Side-chain substitutions in a minibinder against a DUF3820 family protein

The target was a DUF3820 family protein, or possibly one domain of it.

Target sequence: MELHPDPRFLIDLVNARMPYGRFEGSWLTDLPVFYLEWFERQGWPSGKLGQQLATMYEIKINGLTRLLPPLIREHRQSSSGD

Starting minibinder: MKISDKELKKLLKKLFKKVEKLEKNSTNSRLIYIMLQLTVLLLNEGDSSEEVREIFKKSFKNPKEVDEIIDLVVKEYEKQ

Predicted structure:
Amino acid sequence: MELHPDPRFLIDLVNARMPYGRFEGSWLTDLPVFYLEWFERQGWPSGKLGQQLATMYEIKINGLTRLLPPLIREHRQSSSGD
Amino acid sequence: MKISDKELKKLLKKLFKKVEKLEKNSTNSRLIYIMLQLTVLLLNEGDSSEEVREIFKKSFKNPKEVDEIIDLVVKEYEKQ
Repeated sequence: MELHPDPRFLIDLVNARMPYGRFEGSWLTDLPVFYLEWFERQGWPSGKLGQQLATMYEIKINGLTRLLPPLIREHRQSSSGD
Repeated sequence: MKISDKELKKLLKKLFKKVEKLEKNSTNSRLIYIMLQLTVLLLNEGDSSEEVREIFKKSFKNPKEVDEIIDLVVKEYEKQ
């Protein structure tokens, strides 16, 4: 799976919520590793959601989560301000 | 100073192309592209490349590869 050369991909990622399942409504950046591992074993969903989940998996397993707070601070929109 | 979304997109396309050849020889190509994207965005938000570099080097087995990629991003970003 190829990452997009578009700065909006990571900005969209920090604004995305899980659209279904056990963690429906949770920020994708907050999903636990065990849940992301389940998708890795079963297969990523098609489309943008799958790319986002796979990216979050790579970020978490490589210890890069601490790089996300600056992006979240600058780009995450309030859930009430949709 | 922040560069526009349009210029960020051009920069990322250039960086992705430059590492494509390196990616053929790398064991984790997805992580390289994540590193490019995170570094560019964090620099554009005003963060230091030194902090970003240190975080990646603590996480990766090959710190020289991290230095190569971060140096490339900084070099291309400063041309903007």

All structures were modelled and all outcomes predicted from them, not measured.

The first variant combined L31A, L38D and F60E. In the binder, Leu31 and Leu38 of helix 2 lay against the target's Asn62 and Leu10, respectively, and loop residue Phe60 against its Leu64. The substitutions were expected to weaken binding greatly, and the starting sequence remained the working design. No reliable complex emerged, plausibly because carboxylates beside leucines lose water without gaining a polar partner.

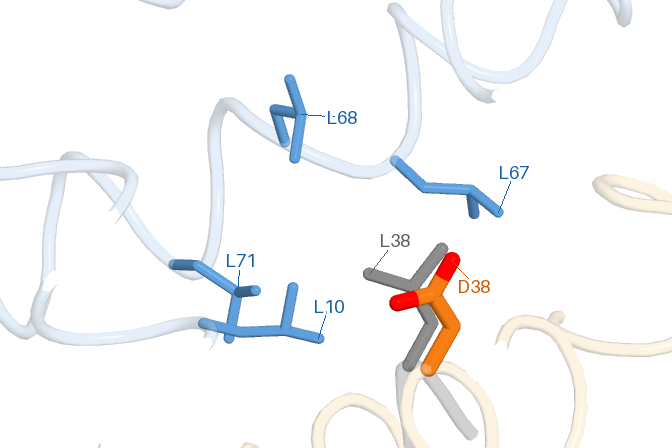
L38D laid onto the earlier pose near target Leu10, Leu67 and Leu71, with the old side chain gray, the new one orange and target residues blue. Throughout, dashed lines are the polar contacts of just the one model drawn; some don't hold up in repeat predictions, and the text doesn't count them.

Next came L8D, K13R and R30F. The binder's Leu8 and Lys13, in helix 1, touched the target's Pro7 and Pro5, while Arg30 in helix 2 met its Ala54 and Glu58. This variant probably bound far worse and was dropped. Its placement was uncertain, although aspartate would seem a poor cover for a nonpolar proline ring.

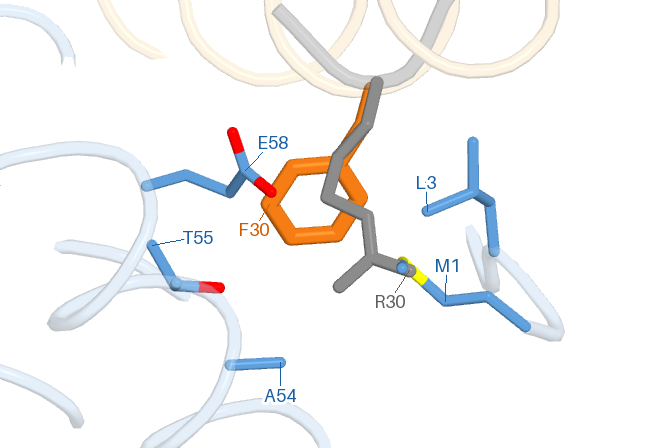
R30F with target Ala54, Thr55 and Glu58.

L31F, Q37H and I55P followed. Binder Leu31 touched target Asn62; Gln37 in helix 2 hydrogen-bonded to the target's His4 backbone and touched its Leu10; and Ile55 in helix 3 rested on its Arg66 and Leu67. The computed verdict was neutral, and the working design stayed unchanged. Phe31 additionally reached target Leu64, His37 bonded to the target's Asp6 backbone instead, and Pro55 kept both partners. Gains may have offset losses, which included binder Tyr33's contact with target Leu3.

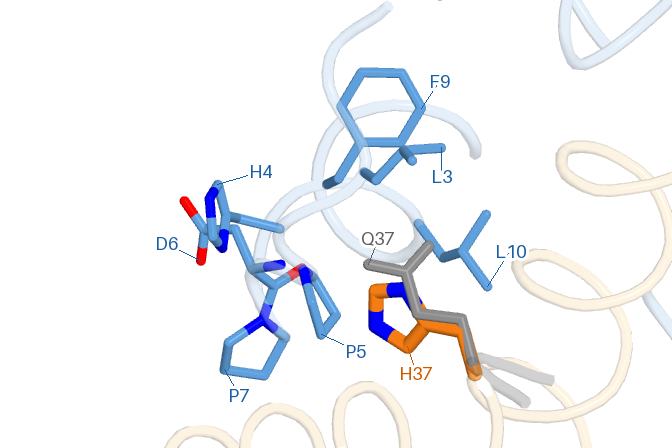
Q37H with target His4, Asp6, Pro7 and Leu10.

R30P, L42Y and E45M all altered binder helix 2. Arg30 touched the target's Ala54 and Glu58, Leu42 covered its Leu67, Pro70 and Leu71, and Glu45 hydrogen-bonded to its His75 while sitting near the like-charged Glu74. The variant was predicted to outperform the working design and replaced it. Pro30 met target Met1 and Glu58. Tyr42 hydrogen-bonded to the target's Leu67 backbone while still covering Pro70 and Leu71, and Met45 lay across target Pro70, Leu71 and Glu74. Less repulsion and more nonpolar coverage may have outweighed the lost His75 bond, though no substitution was tested alone. Binder Asp5 also gained a salt bridge to target Arg8.

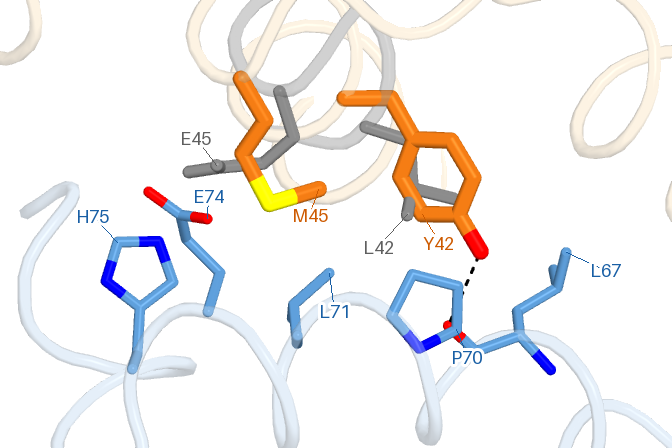
E45M and L42Y with target Leu67, Pro70, Leu71, Glu74 and His75.

S29F, L31F and L38I were then introduced. The binder's loop residue Ser29 had no stable partner, Leu31 met target Asn62, and Leu38 now spanned target Leu10, Leu67 and Leu71. The set was predicted to be unfavorable and was discarded. Phe29 only grazed target Leu3, Phe31 added target Leu64, and Ile38 retained just Leu67. Isoleucine branches nearer the backbone, which may have kept it from bridging the target's leucines.

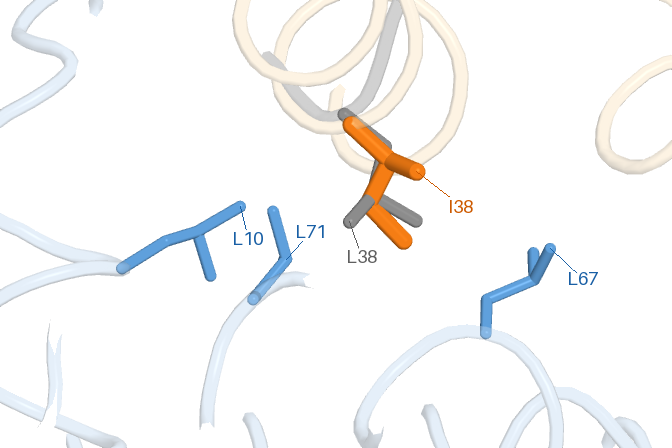
L38I with target Leu10, Leu67 and Leu71.

Another variant joined S29F and L31F to Y33F. Binder Ser29 lacked a partner, Leu31 adjoined target Asn62, and Tyr33 in helix 2 touched target Leu3. In the model these changes seemed to hurt, and they were not kept. Phe29 found no lasting contact, Phe31 again added target Leu64, and Phe33 held Leu3. Binder Glu51 left target Leu67, but the contacts offered little further explanation.

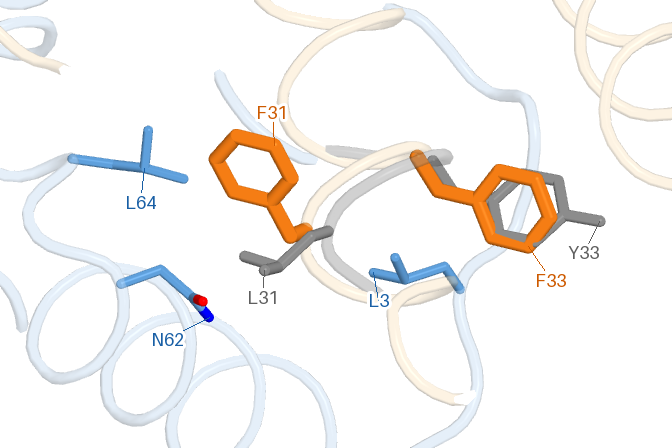
L31F and Y33F with target Leu3, Asn62 and Leu64.

K2R, L8I and K9L lay near the binder's amino terminus. Lys2, in a loop, formed a salt bridge with target Glu74, and Leu8 and Lys9 of helix 1 touched target Pro7. The substitutions were expected to improve binding and entered the working design. Arg2 preserved the salt bridge, Ile8 stayed on Pro7, and Leu9 covered both target Pro5 and Pro7, although binder Leu12 loosened its hold on them. Leucine plausibly suited these rings better than a flexible, charged lysine, but its contribution was not isolated.

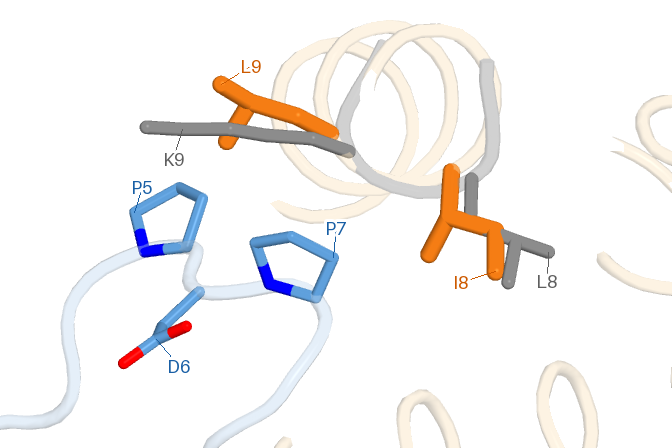
K9L and L8I with target Pro5, Asp6 and Pro7.

L9K, P30Q and I55Y replaced binder residues that touched, in turn, the target's Pro5 and Pro7, its Glu58, and its Leu64, Arg66 and Leu67. The variant probably bound much worse and was set aside. Lys9 merely brushed the prolines, Gln30 met target Met1 and Glu58, and Tyr55 kept only Leu67. Binder Asp5 also lost its salt bridge to target Arg8. Poorer packing at positions 9 and 55 was a likely cause.

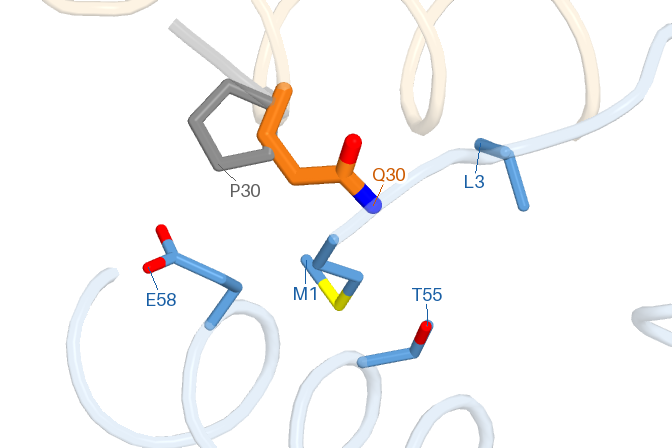
P30Q with target Met1, Thr55 and Glu58.

In the L12I, Q37F and F56V variant, the outgoing binder residues were Leu12, loosely beside target Pro5, Asp6 and Pro7; Gln37, on target Leu10; and Phe56 of helix 3, on target Leu64 and Leu67. The computed verdict was strongly destabilizing, so none was retained. No dependable pose was found. Phe37 may have crowded the interface while the small Val56 left target leucines uncovered.

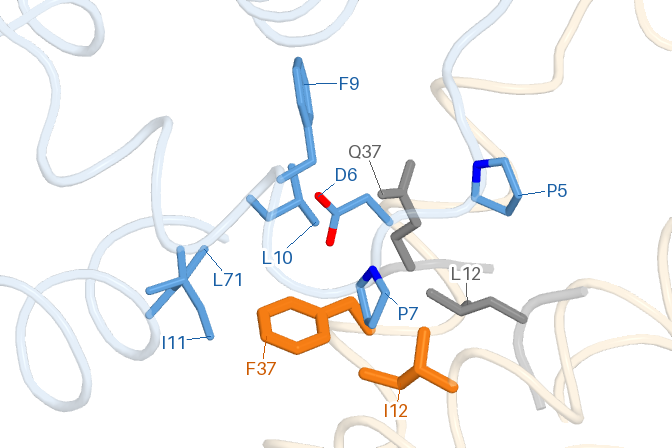
Q37F and L12I with target Pro5, Asp6, Pro7 and Leu10.

F16Y, L31F and Y33F were tried together. Binder Phe16, in helix 1, covered target Leu3, His4 and Pro5, while Leu31 touched target Asn62 and Tyr33 target Leu3. The working design was predicted to remain by far the better binder. Tyr16 kept only Pro5, whereas Phe31 spread onto target Glu58 and Leu64 and Phe33 stayed on Leu3. The added hydroxyl at position 16 may have disturbed the fit against the target's amino-terminal loop.

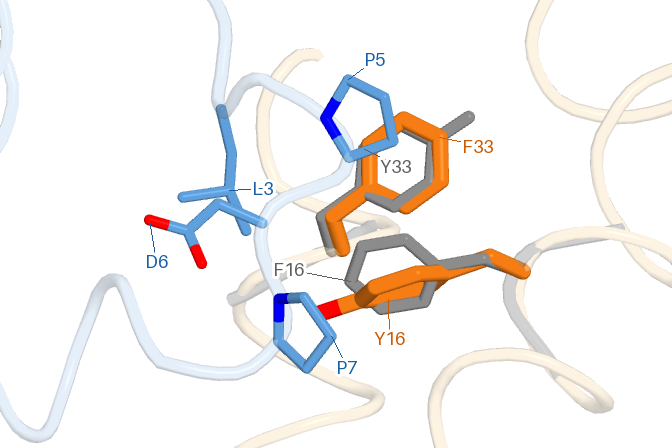
F16Y and Y33F with target Leu3, Pro5 and Pro7, the old binder laid onto the new pose.

F16Y and L31F were also paired with K13E. Binder Lys13 touched target Pro5, Phe16 lay along target Leu3 to Pro5, and Leu31 met target Asn62. This combination was predicted to be highly unfavorable and was rejected. Glu13 moved to target Pro7, Tyr16 traded Leu3 and His4 for Pro7, and Phe31 again spread out. The salt bridge to target Arg8 disappeared. These shifts suggested that helix 1 had slipped relative to the loop, though Tyr16 could not be blamed alone.

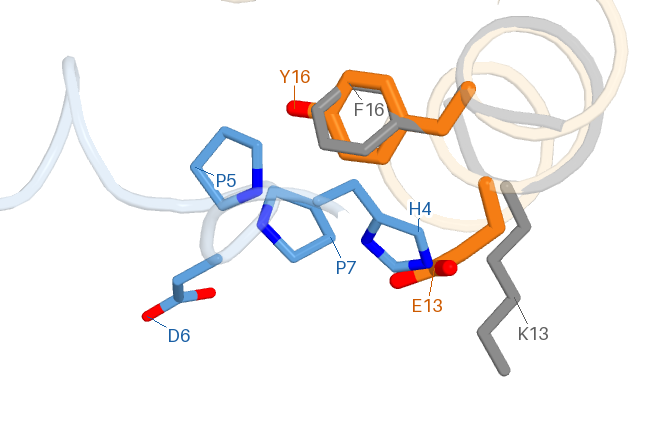
F16Y and K13E with target His4, Pro5 and Pro7, the old binder laid onto the new pose.

R2H, I34L and V52L came next. Binder Arg2 paired with target Glu74, Ile34 in helix 2 touched target Thr55 and Ile59, and Val52 in helix 3 skimmed target Leu67. The changes seemed to hurt modelled binding and were abandoned. His2 had no stable partner, Leu34 exchanged Thr55 for target Leu10, and Leu52 settled on Leu67. Histidine, being shorter and mostly uncharged, probably could not sustain the salt bridge.

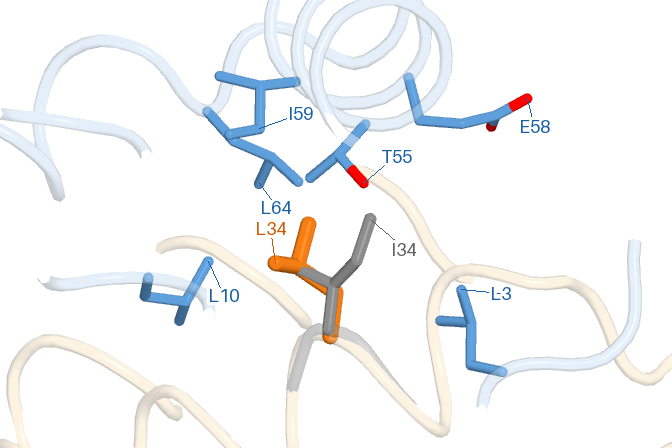
I34L with target Leu10, Thr55 and Ile59.

I8M, F16A and E51R altered binder Ile8 on target Pro7, Phe16 on target Leu3 to Pro5, and Glu51 of helix 3 on target Leu67. They were expected to weaken binding and were not carried forward. Met8 scarcely reached Pro7 and Ala16 had no steady contact, while Arg51 held Leu67 and hydrogen-bonded to the target's Arg66 backbone. That bond apparently did not repay the lost packing.

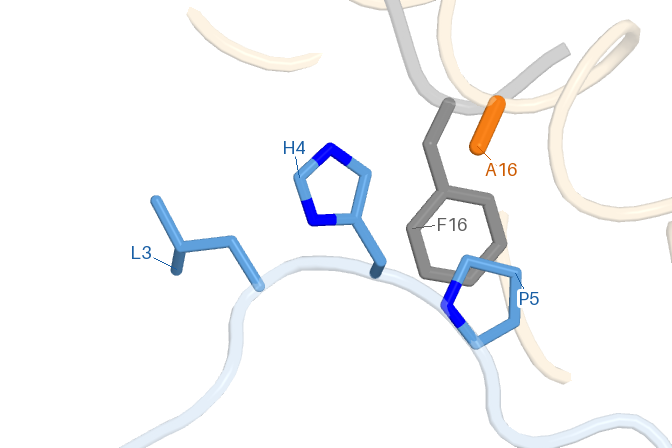
F16A with target Leu3, His4 and Pro5.

P30Y, M45E and I55L replaced binder Pro30 on target Glu58, Met45 on target Pro70, Leu71 and Glu74, and Ile55 on target Leu64, Arg66 and Leu67. The variant probably bound far worse, leaving the working design in place. Tyr30 added target Met1, Leu3 and Thr55. Glu45 recovered the His75 hydrogen bond but left Pro70 and Leu71, and Leu55 kept only Leu67. Coverage of this nonpolar patch may have mattered more than the new contacts.

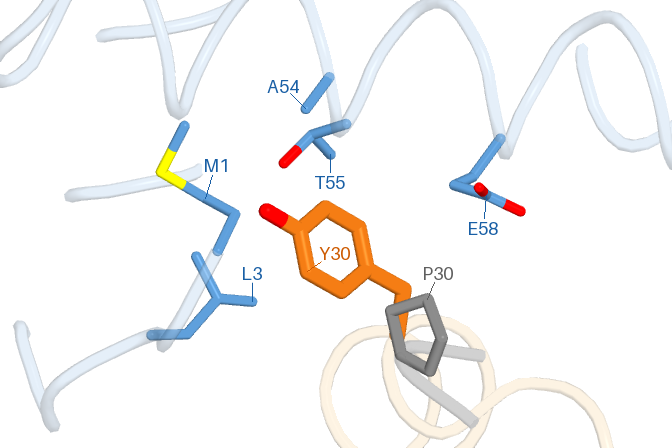
P30Y with target Met1, Leu3, Thr55 and Glu58.

K13R, E51I and S59N changed binder Lys13 on target Pro5, Glu51 on target Leu67, and Ser59 of helix 3, which hydrogen-bonded to the target's Asn62 backbone. The computed verdict was destabilizing, and the variant was dropped. Ile51 and Asn59 preserved those interactions, but Arg13 moved to target Pro7 and binder Asp5 lost its salt bridge to target Arg8. The cost therefore seemed to lie along helix 1.

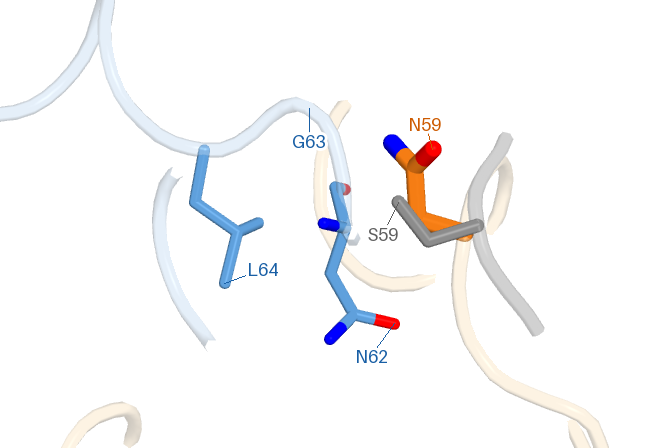
S59N with target Asn62, Gly63 and Leu64.

I34D, V52A and I55F affected binder Ile34 on target Thr55 and Ile59, Val52 at the edge of target Leu67, and Ile55 on target Leu64, Arg66 and Leu67. The working design was predicted to stay well ahead and was kept. The variant could not be placed reliably, perhaps because Asp34 brought a charge to a largely nonpolar site near target Glu58.

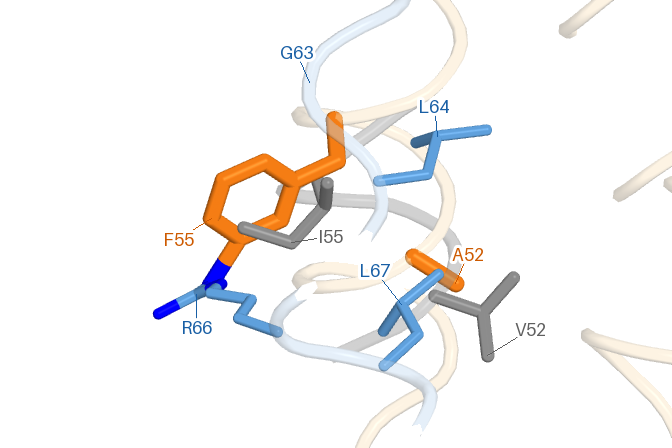
I55F and V52A with target Leu64, Arg66 and Leu67.

I55F was also combined with L12N and L31I. Binder Leu12 lightly touched target Pro5 to Pro7, Leu31 met target Asn62, and Ile55 spanned target Leu64, Arg66 and Leu67. The set was predicted to be very unfavorable and was not adopted. Asn12 hydrogen-bonded to the target's Pro5 backbone and Ile31 added Leu64, but Phe55 exchanged Leu64 and Arg66 for target Pro70. Like tyrosine and leucine there, and unlike the compact proline, it had lost Arg66, suggesting a site sensitive to shape.

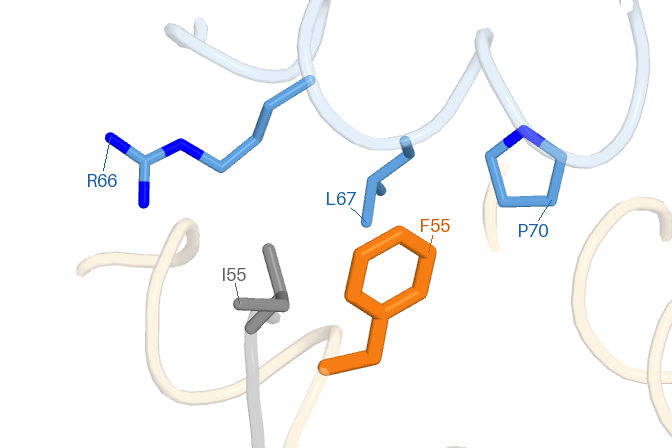
I55F with target Arg66, Leu67 and Pro70, the old binder laid onto the new pose.

The best design overall carried K2R, L8I, K9L, R30P, L42Y and E45M. It was predicted to bind far better than the starting sequence, with a confidently modelled interface.

Final sequence: MRISDKEILKLLKKLFKKVEKLEKNSTNSPLIYIMLQLTVLYLNMGDSSEEVREIFKKSFKNPKEVDEIIDLVVKEYEKQ

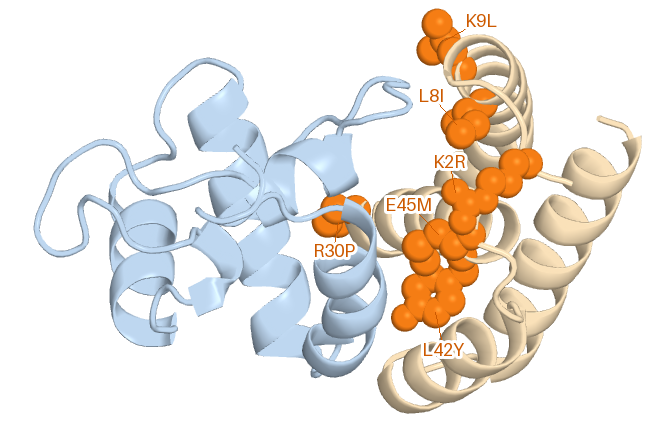
The final complex, with the target pale blue, the binder pale orange and side chains differing from the start as orange spheres.

Although substitutions were only tested in groups, the predictions favored nonpolar coverage of two target surfaces. On the target's amino-terminal loop, from Leu3 to Pro7, they favored aliphatic side chains at binder positions 8 and 9 and phenylalanine at 16. On the helical surface bearing target Leu10, Ile59, Leu64, Leu67, Pro70 and Leu71, they favored binder Ile34, Leu38, Met45, Ile55 and Phe56, with Tyr42 adding a hydrogen bond to the target backbone. At the edges, they favored a cation at binder position 2 for target Glu74 and an intact pairing of binder Asp5 with target Arg8. They weighed against carboxylates at binder positions 8, 34, 38 and 45, tyrosine or alanine at 16, and aromatic residues or leucine at 55. Extra contacts from larger side chains at 30 or 31 never came with a predicted improvement.